Scientist: The starting design is an 84-residue minibinder against a NUDIX hydrolase from a Methanomicrobiales archaeon.

Target: MIPGEVPMIPAARSRPVEYEARNILASGGYHASRFSGLCSPVNVVGFNTRDLLLVQVRRARKPPGSITEINARFRTDLDSLRKIGGPRYCRKELWLYNLQEGWRSFEVFPGGVMELPEPRTGGRWP

Starting design: MSEEEREREIRENDITASILIVALAQRVEVLQNSPNPAEYVQPTEELAEYLRKLAEYVSPEMRAKIMRAVEHAKKVAEEVKRAQ

In silico complex, binder last:
Amino acid sequence: MIPGEVPMIPAARSRPVEYEARNILASGGYHASRFSGLCSPVNVVGFNTRDLLLVQVRRARKPPGSITEINARFRTDLDSLRKIGGPRYCRKELWLYNLQEGWRSFEVFPGGVMELPEPRTGGRWP
Amino acid sequence: MSEEEREREIRENDITASILIVALAQRVEVLQNSPNPAEYVQPTEELAEYLRKLAEYVSPEMRAKIMRAVEHAKKVAEEVKRAQ
Repeated sequence: MIPGEVPMIPAARSRPVEYEARNILASGGYHASRFSGLCSPVNVVGFNTRDLLLVQVRRARKPPGSITEINARFRTDLDSLRKIGGPRYCRKELWLYNLQEGWRSFEVFPGGVMELPEPRTGGRWP
Repeated sequence: MSEEEREREIRENDITASILIVALAQRVEVLQNSPNPAEYVQPTEELAEYLRKLAEYVSPEMRAKIMRAVEHAKKVAEEVKRAQ
């Protein structure tokens, strides 16, 4: 085990829900693809005429709580996403899936995260 | 800047480039297949220009990939503009 480099919970085991996230974006009118690069901080790429979305997808086995807990629990993953560059209209998002609570989505900034009212579905839920 | 720092920056930029090349390819596909491609021209050109600038700070292999993707995107964007 490599302390400090491994998430406290292996949230990177998110591949099954990555397909669902891509499908949610697609059903909401985004052009979306999974990005399957090894060790990539981005799992789904989506865009429409206004936004380019770089989406990190994680599964949380226990319901995640506050913003503070999310920042601490996913700190390494969020920092890796923050390092990805892009044009000004590029937005970086963390989508968390929990079996009991479903999806929660967050816009990711250099200094924090802000929860979004819903995943980017173009106004439609799956 | 240390050699380690420079190599790390190149690795990070290669990751950015690999992701954004996929995004650029998606925009090009929309330009070629959408019934209303005009509104995607400027976002495509902006992404291509970002990648072109990034190409100076990536590995040589990634630079070649970027330049091919950018050239193709610019060609398709010009074709759409001519058809306006």

How does it sit?

Colleague: Its first helix lies across the target's Phe35, Phe47 and Ile84, with binder Glu12 forming a salt bridge to target Lys83. The second helix meets the target's loops around Thr49 and from Gly86 to Tyr89. These structures and every change in binding are computed, not measured.

Scientist: Binder Gln42, in the second helix, has no lasting contact with the target. Might the Q42P design be expected to bind more poorly?

Colleague: No; it should bind better, and it becomes the reference for further swaps. Proline makes no lasting contact either, so the contacts don't explain the gain.

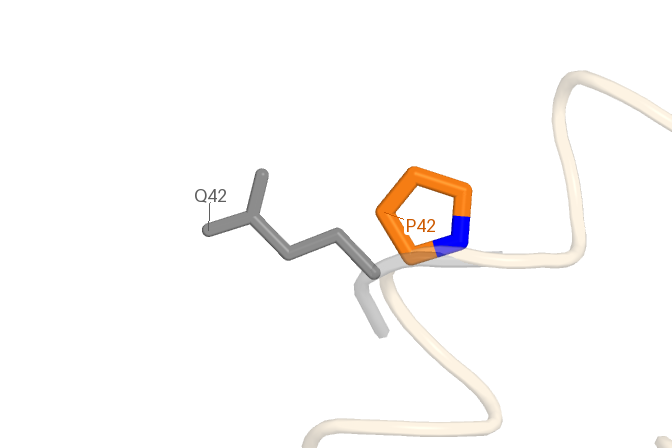
Q42P, with the old side chain gray and the new one orange; target residues, blue in close-ups, are too distant to appear here. These views use one predicted model apiece and draw its polar contacts as dashes; the discussion ignores those that don't recur across predictions.

Scientist: In this reference, Gln26 on the first helix rests against target Phe47. Will the target be bound less tightly after Q26M?

Colleague: No, more tightly, by prediction. Methionine keeps that contact and adds the target's Ala32, Ser33 and Val45. Its flexible, nonpolar chain may cover these strands better in this setting. The reference now carries Q42P and Q26M.

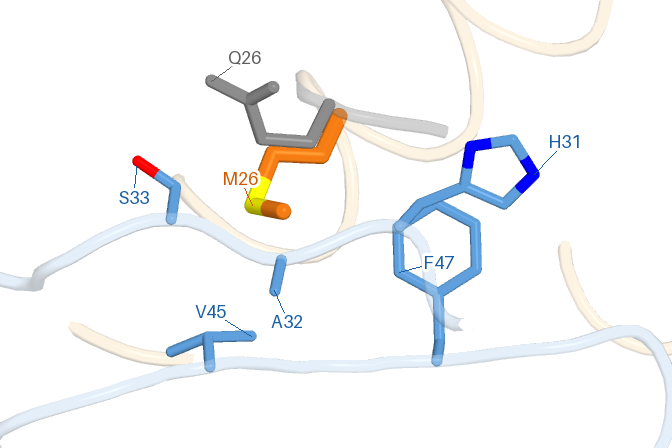
Q26M beside target His31, Ala32, Ser33, Val45 and Phe47.

Scientist: With Met26 spread over that patch, does M26E do anything to binding at all?

Colleague: Yes, it greatly weakens predicted binding. Glutamate keeps only target Phe47, and the binder shifts position. Putting a charge against this largely nonpolar surface is probably costly. Methionine stays.

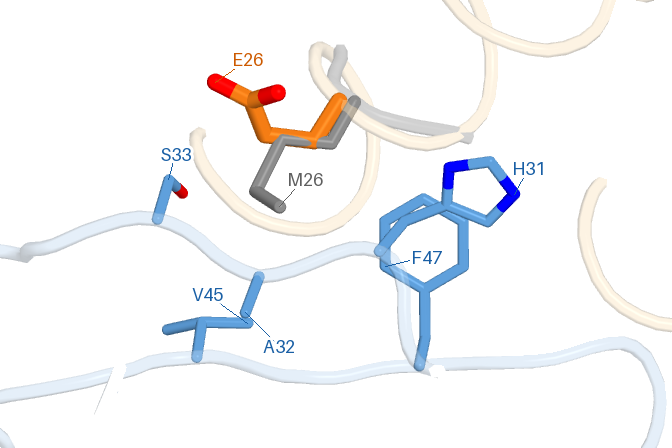
M26E with target His31, Ala32, Ser33, Val45 and Phe47.

Scientist: Binder Leu20 only grazes the target's Leu52, Leu54, Gly85 and Gly86. Might L20V be expected to bind more poorly?

Colleague: Yes, far poorer binding is expected, so leucine stays. Valine holds no steady contact with the target. Being shorter and branched near the backbone, it may leave a gap or destabilize the helix.

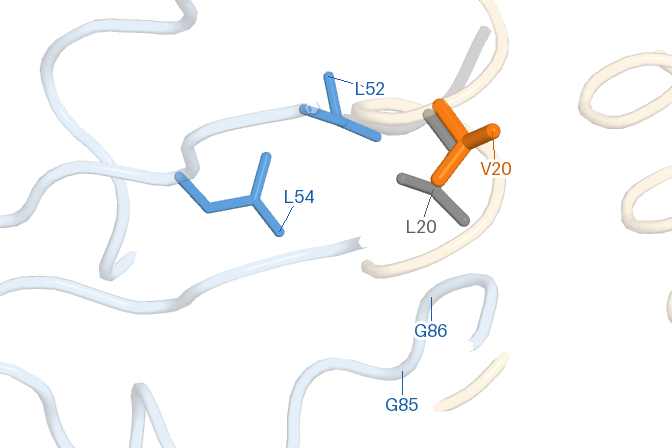
L20V near target Leu52, Leu54, Gly85 and Gly86.

Scientist: Binder Arg27 lies against target Phe47 and Tyr89. Will the target be held less tightly after R27H?

Colleague: No, tighter binding is predicted. Histidine stays against Phe47 and hydrogen-bonds to Tyr89, while binder Glu46 gains a hydrogen bond to the backbone of target Arg88. The compact ring may help the loop settle against both helices. R27H joins the reference.

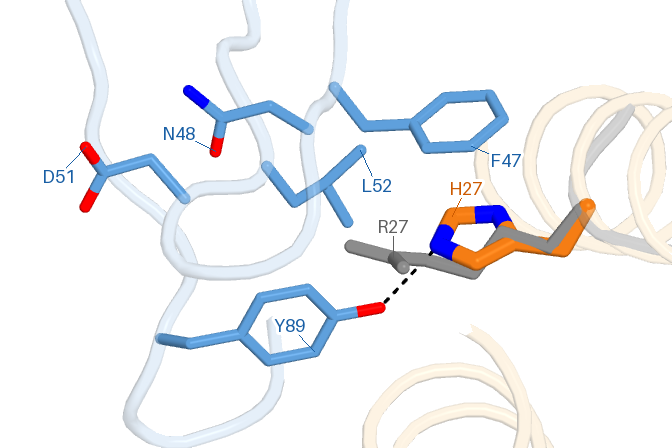
R27H among target Phe47, Asn48, Asp51, Leu52 and Tyr89.

Scientist: Binder Ile19 touches target Phe35, Val42 and Ile84. Does I19A do anything to binding?

Colleague: Not really, it's predicted to be neutral. Alanine keeps only Phe35, but binder Ile15 picks up target Ser40, which may offset the loss. The reference keeps isoleucine.

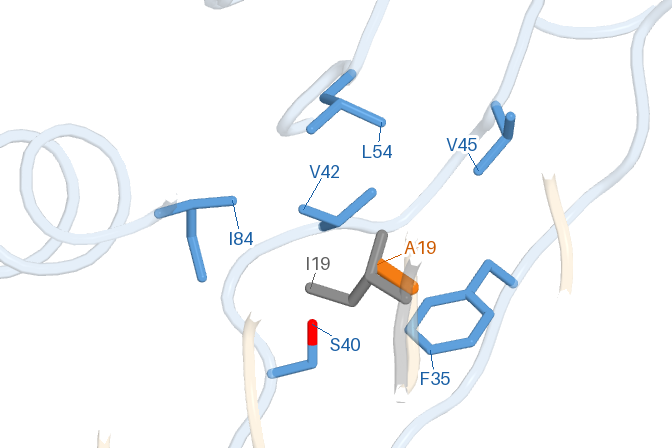
I19A with nearby target residues, including Phe35, Ser40, Val42 and Ile84.

Scientist: Binder Glu12 has that salt bridge to target Lys83. Might the E12W design bind more poorly?

Colleague: No; binding should be similar. Tryptophan lies against the target's Ser80, Lys83 and Ile84, perhaps making up in packing for the lost charge pair. Glutamate remains.

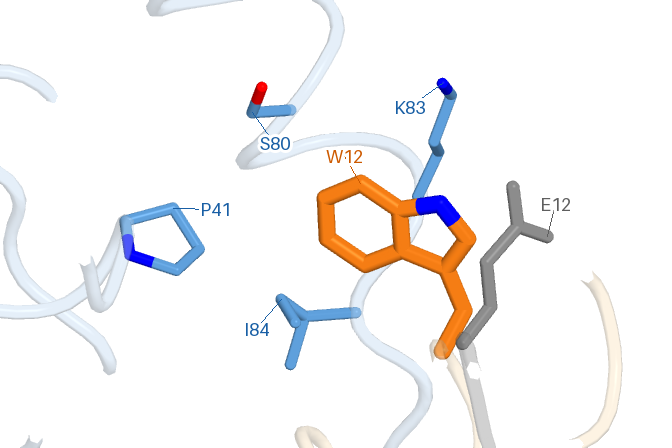
E12W beside target Pro41, Ser80, Lys83 and Ile84.

Scientist: Binder Met26 still covers target Ala32, Ser33, Val45 and Phe47. Will binding be looser after M26Q restores the original residue?

Colleague: No, about equally tight in the prediction. Glutamine touches Phe47 and hydrogen-bonds to Ser33, and binder Leu47 reaches target Tyr89. Those contacts may compensate, so methionine's earlier advantage seems to depend on its surroundings, which now include His27. The reference keeps Met26.

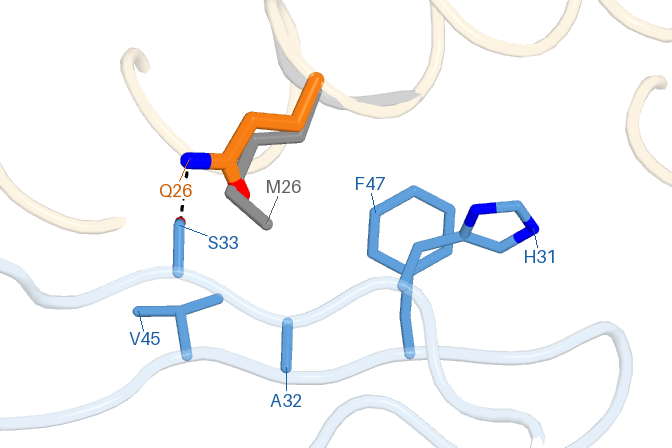
M26Q against target His31, Ala32, Ser33, Val45 and Phe47.

Scientist: Binder Glu46 touches target Pro87 and Tyr89 and hydrogen-bonds to the Arg88 backbone between them. Does E46Y change binding at all?

Colleague: Not really, the computed effect is neutral. Tyrosine loses the hydrogen bond but lies along that same stretch, plausibly an even trade. It isn't carried forward.

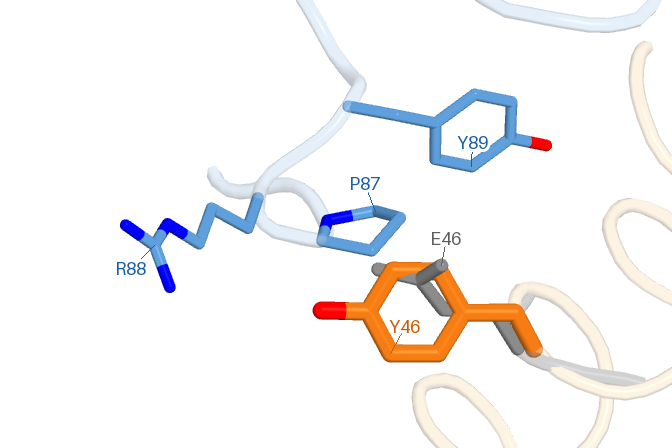
E46Y alongside target Pro87, Arg88 and Tyr89.

Scientist: Binder Val30 sits against target His31 and Phe47. Might V30T be expected to weaken binding?

Colleague: No; it should be much the same. Threonine keeps those contacts, probably because its shape resembles valine's despite the hydroxyl. Valine stays.

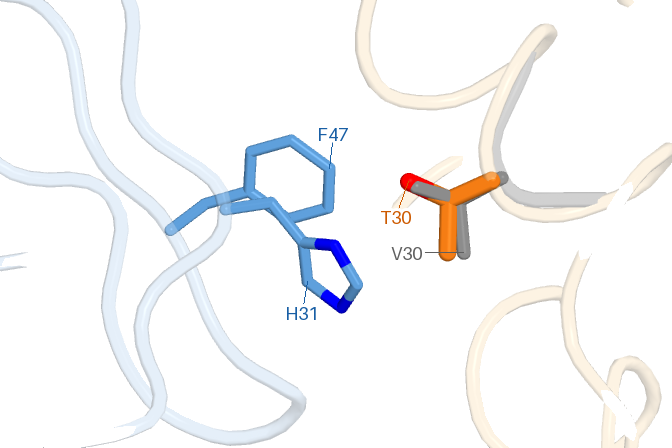
V30T next to target His31 and Phe47.

Scientist: And if that valine, against the same target rings, is enlarged by V30I, will the target be bound less tightly?

Colleague: No, about as tightly, as modelled. Isoleucine meets the same partners, and binder Leu47 gains target Tyr89. The extra carbon apparently fits without adding much, and the reference is unchanged.

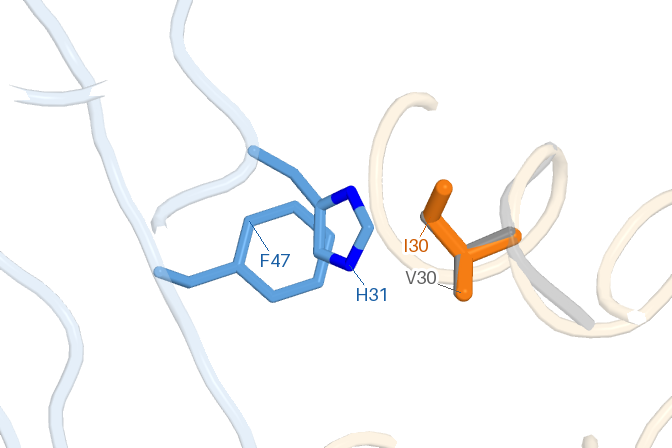
V30I next to target His31 and Phe47.

Scientist: Binder Ala23 just brushes target Val45 and Leu52. Does A23V do anything to binding?

Colleague: Not really, it's expected to be neutral. Valine makes fuller contact with both, but it favors helices less than alanine does, which may cancel the benefit. Alanine is retained.

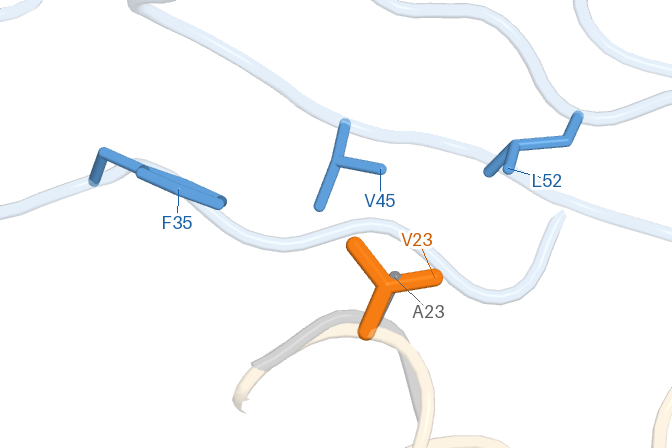
A23V near target Phe35, Val45 and Leu52.

Scientist: Binder Ser18 makes only glancing contact with target Phe35. Might the S18D design bind more poorly?

Colleague: No; similar binding is expected. Aspartate also just skims Phe35, so its charge can probably stay in water. The reference keeps serine.

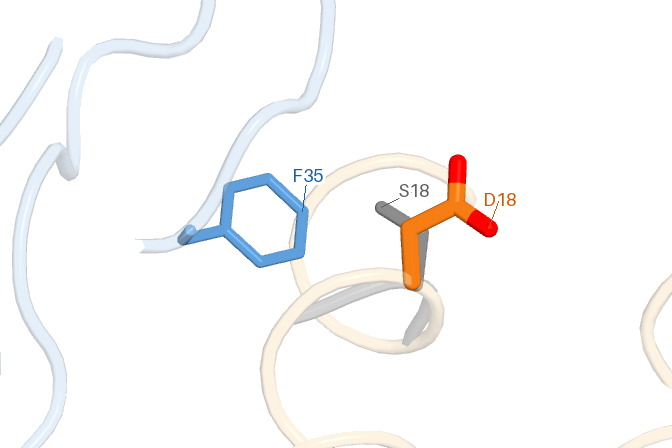
S18D beside target Phe35.

Scientist: Back to binder Glu46, on the target's loop from Pro87 to Tyr89. Will binding be less tight after E46F?

Colleague: No, it should be about as tight. Like tyrosine, phenylalanine lies along the loop without the bond to target Arg88. An aromatic ring seems to compensate with or without a hydroxyl. Glutamate stays.

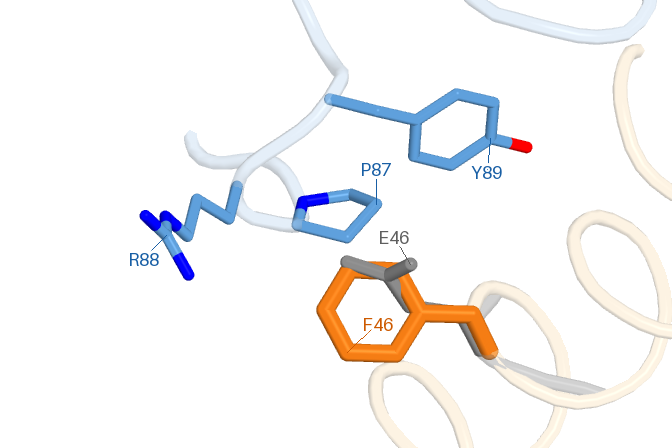
E46F alongside target Pro87, Arg88 and Tyr89.

Scientist: Binder Val22 leans on target Phe35. Does V22F affect binding at all?

Colleague: Not really, the prediction is neutral, so valine remains. Phenylalanine keeps Phe35 and adds the target's Ser33, Arg34 and Val45. The contacts don't explain why this wider reach brings no gain.

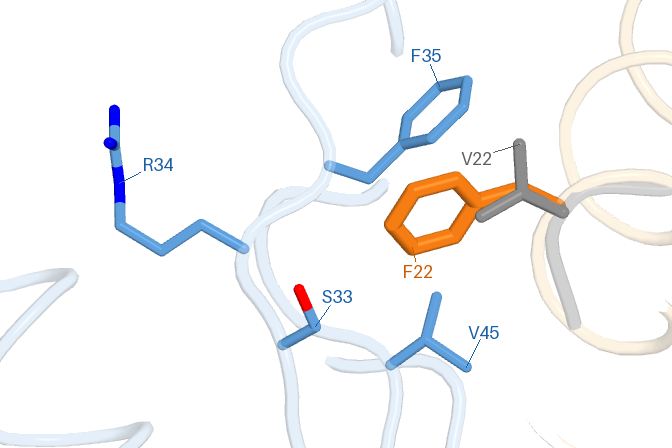
V22F with target Ser33, Arg34, Phe35 and Val45.

Scientist: Binder Pro43 rests on target Tyr89 and hydrogen-bonds to it through its own backbone. Might P43R be expected to bind more poorly?

Colleague: No; binding should be similar. Arginine preserves those contacts and adds hydrogen bonds to the backbone of target Thr49 and Arg50. However, binder Glu46 loses its bond to target Arg88, possibly cancelling the gain. Proline stays.

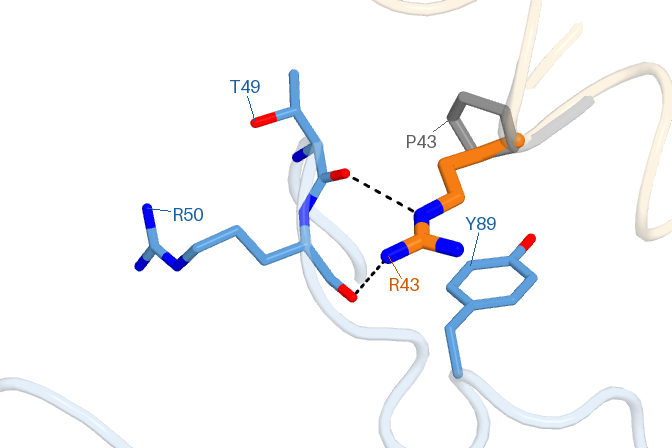
P43R among target Thr49, Arg50 and Tyr89.

Scientist: Which design comes out best overall?

Colleague: The reference carrying Q42P, Q26M and R27H. It is predicted to bind far better than the start, and its interface is modelled with confidence.

Final design: MSEEEREREIRENDITASILIVALAMHVEVLQNSPNPAEYVPPTEELAEYLRKLAEYVSPEMRAKIMRAVEHAKKVAEEVKRAQ

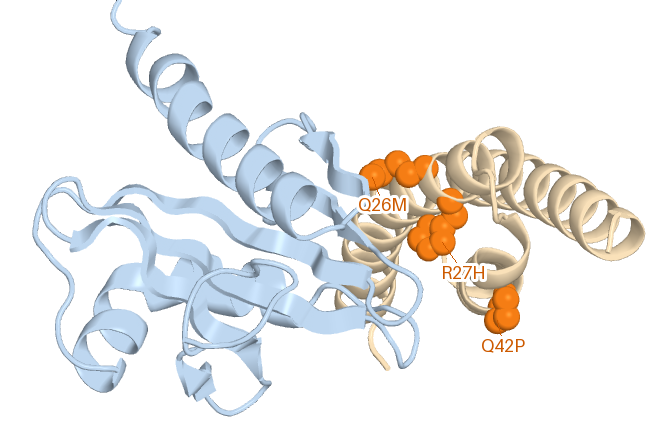
The final complex, with the target pale blue, the binder pale orange and the side chains changed by Q42P, Q26M and R27H as orange spheres.

Scientist: So what does this target want from a binder?

Colleague: The predictions favor a largely nonpolar first-helix face over the target's Phe35, Val45, Phe47 and Ile84. On the binder, that means leucine at 20, despite its light contact, and a long, uncharged side chain at 26, where methionine and glutamine do similarly once His27 is present. Histidine at 27 links target Phe47 and Tyr89.

The target's loop from Gly85 to Tyr89 is held by packing and hydrogen bonds from binder Thr16, Pro43, Glu46 and Tyr50, though no swap tests 16 or 50. Binder position 46 also accepts an aromatic ring, and 43 accepts arginine. Proline is favored at 42 without any steady target contact.

Elsewhere on the binder, valine, threonine or isoleucine serves at 30, alanine is tolerated at 19 and aspartate at 18, and extra bulk at 12, 22 or 23 brings no expected gain. What the predictions strongly disfavor is shortening Leu20 to valine or placing glutamate's negative charge at 26.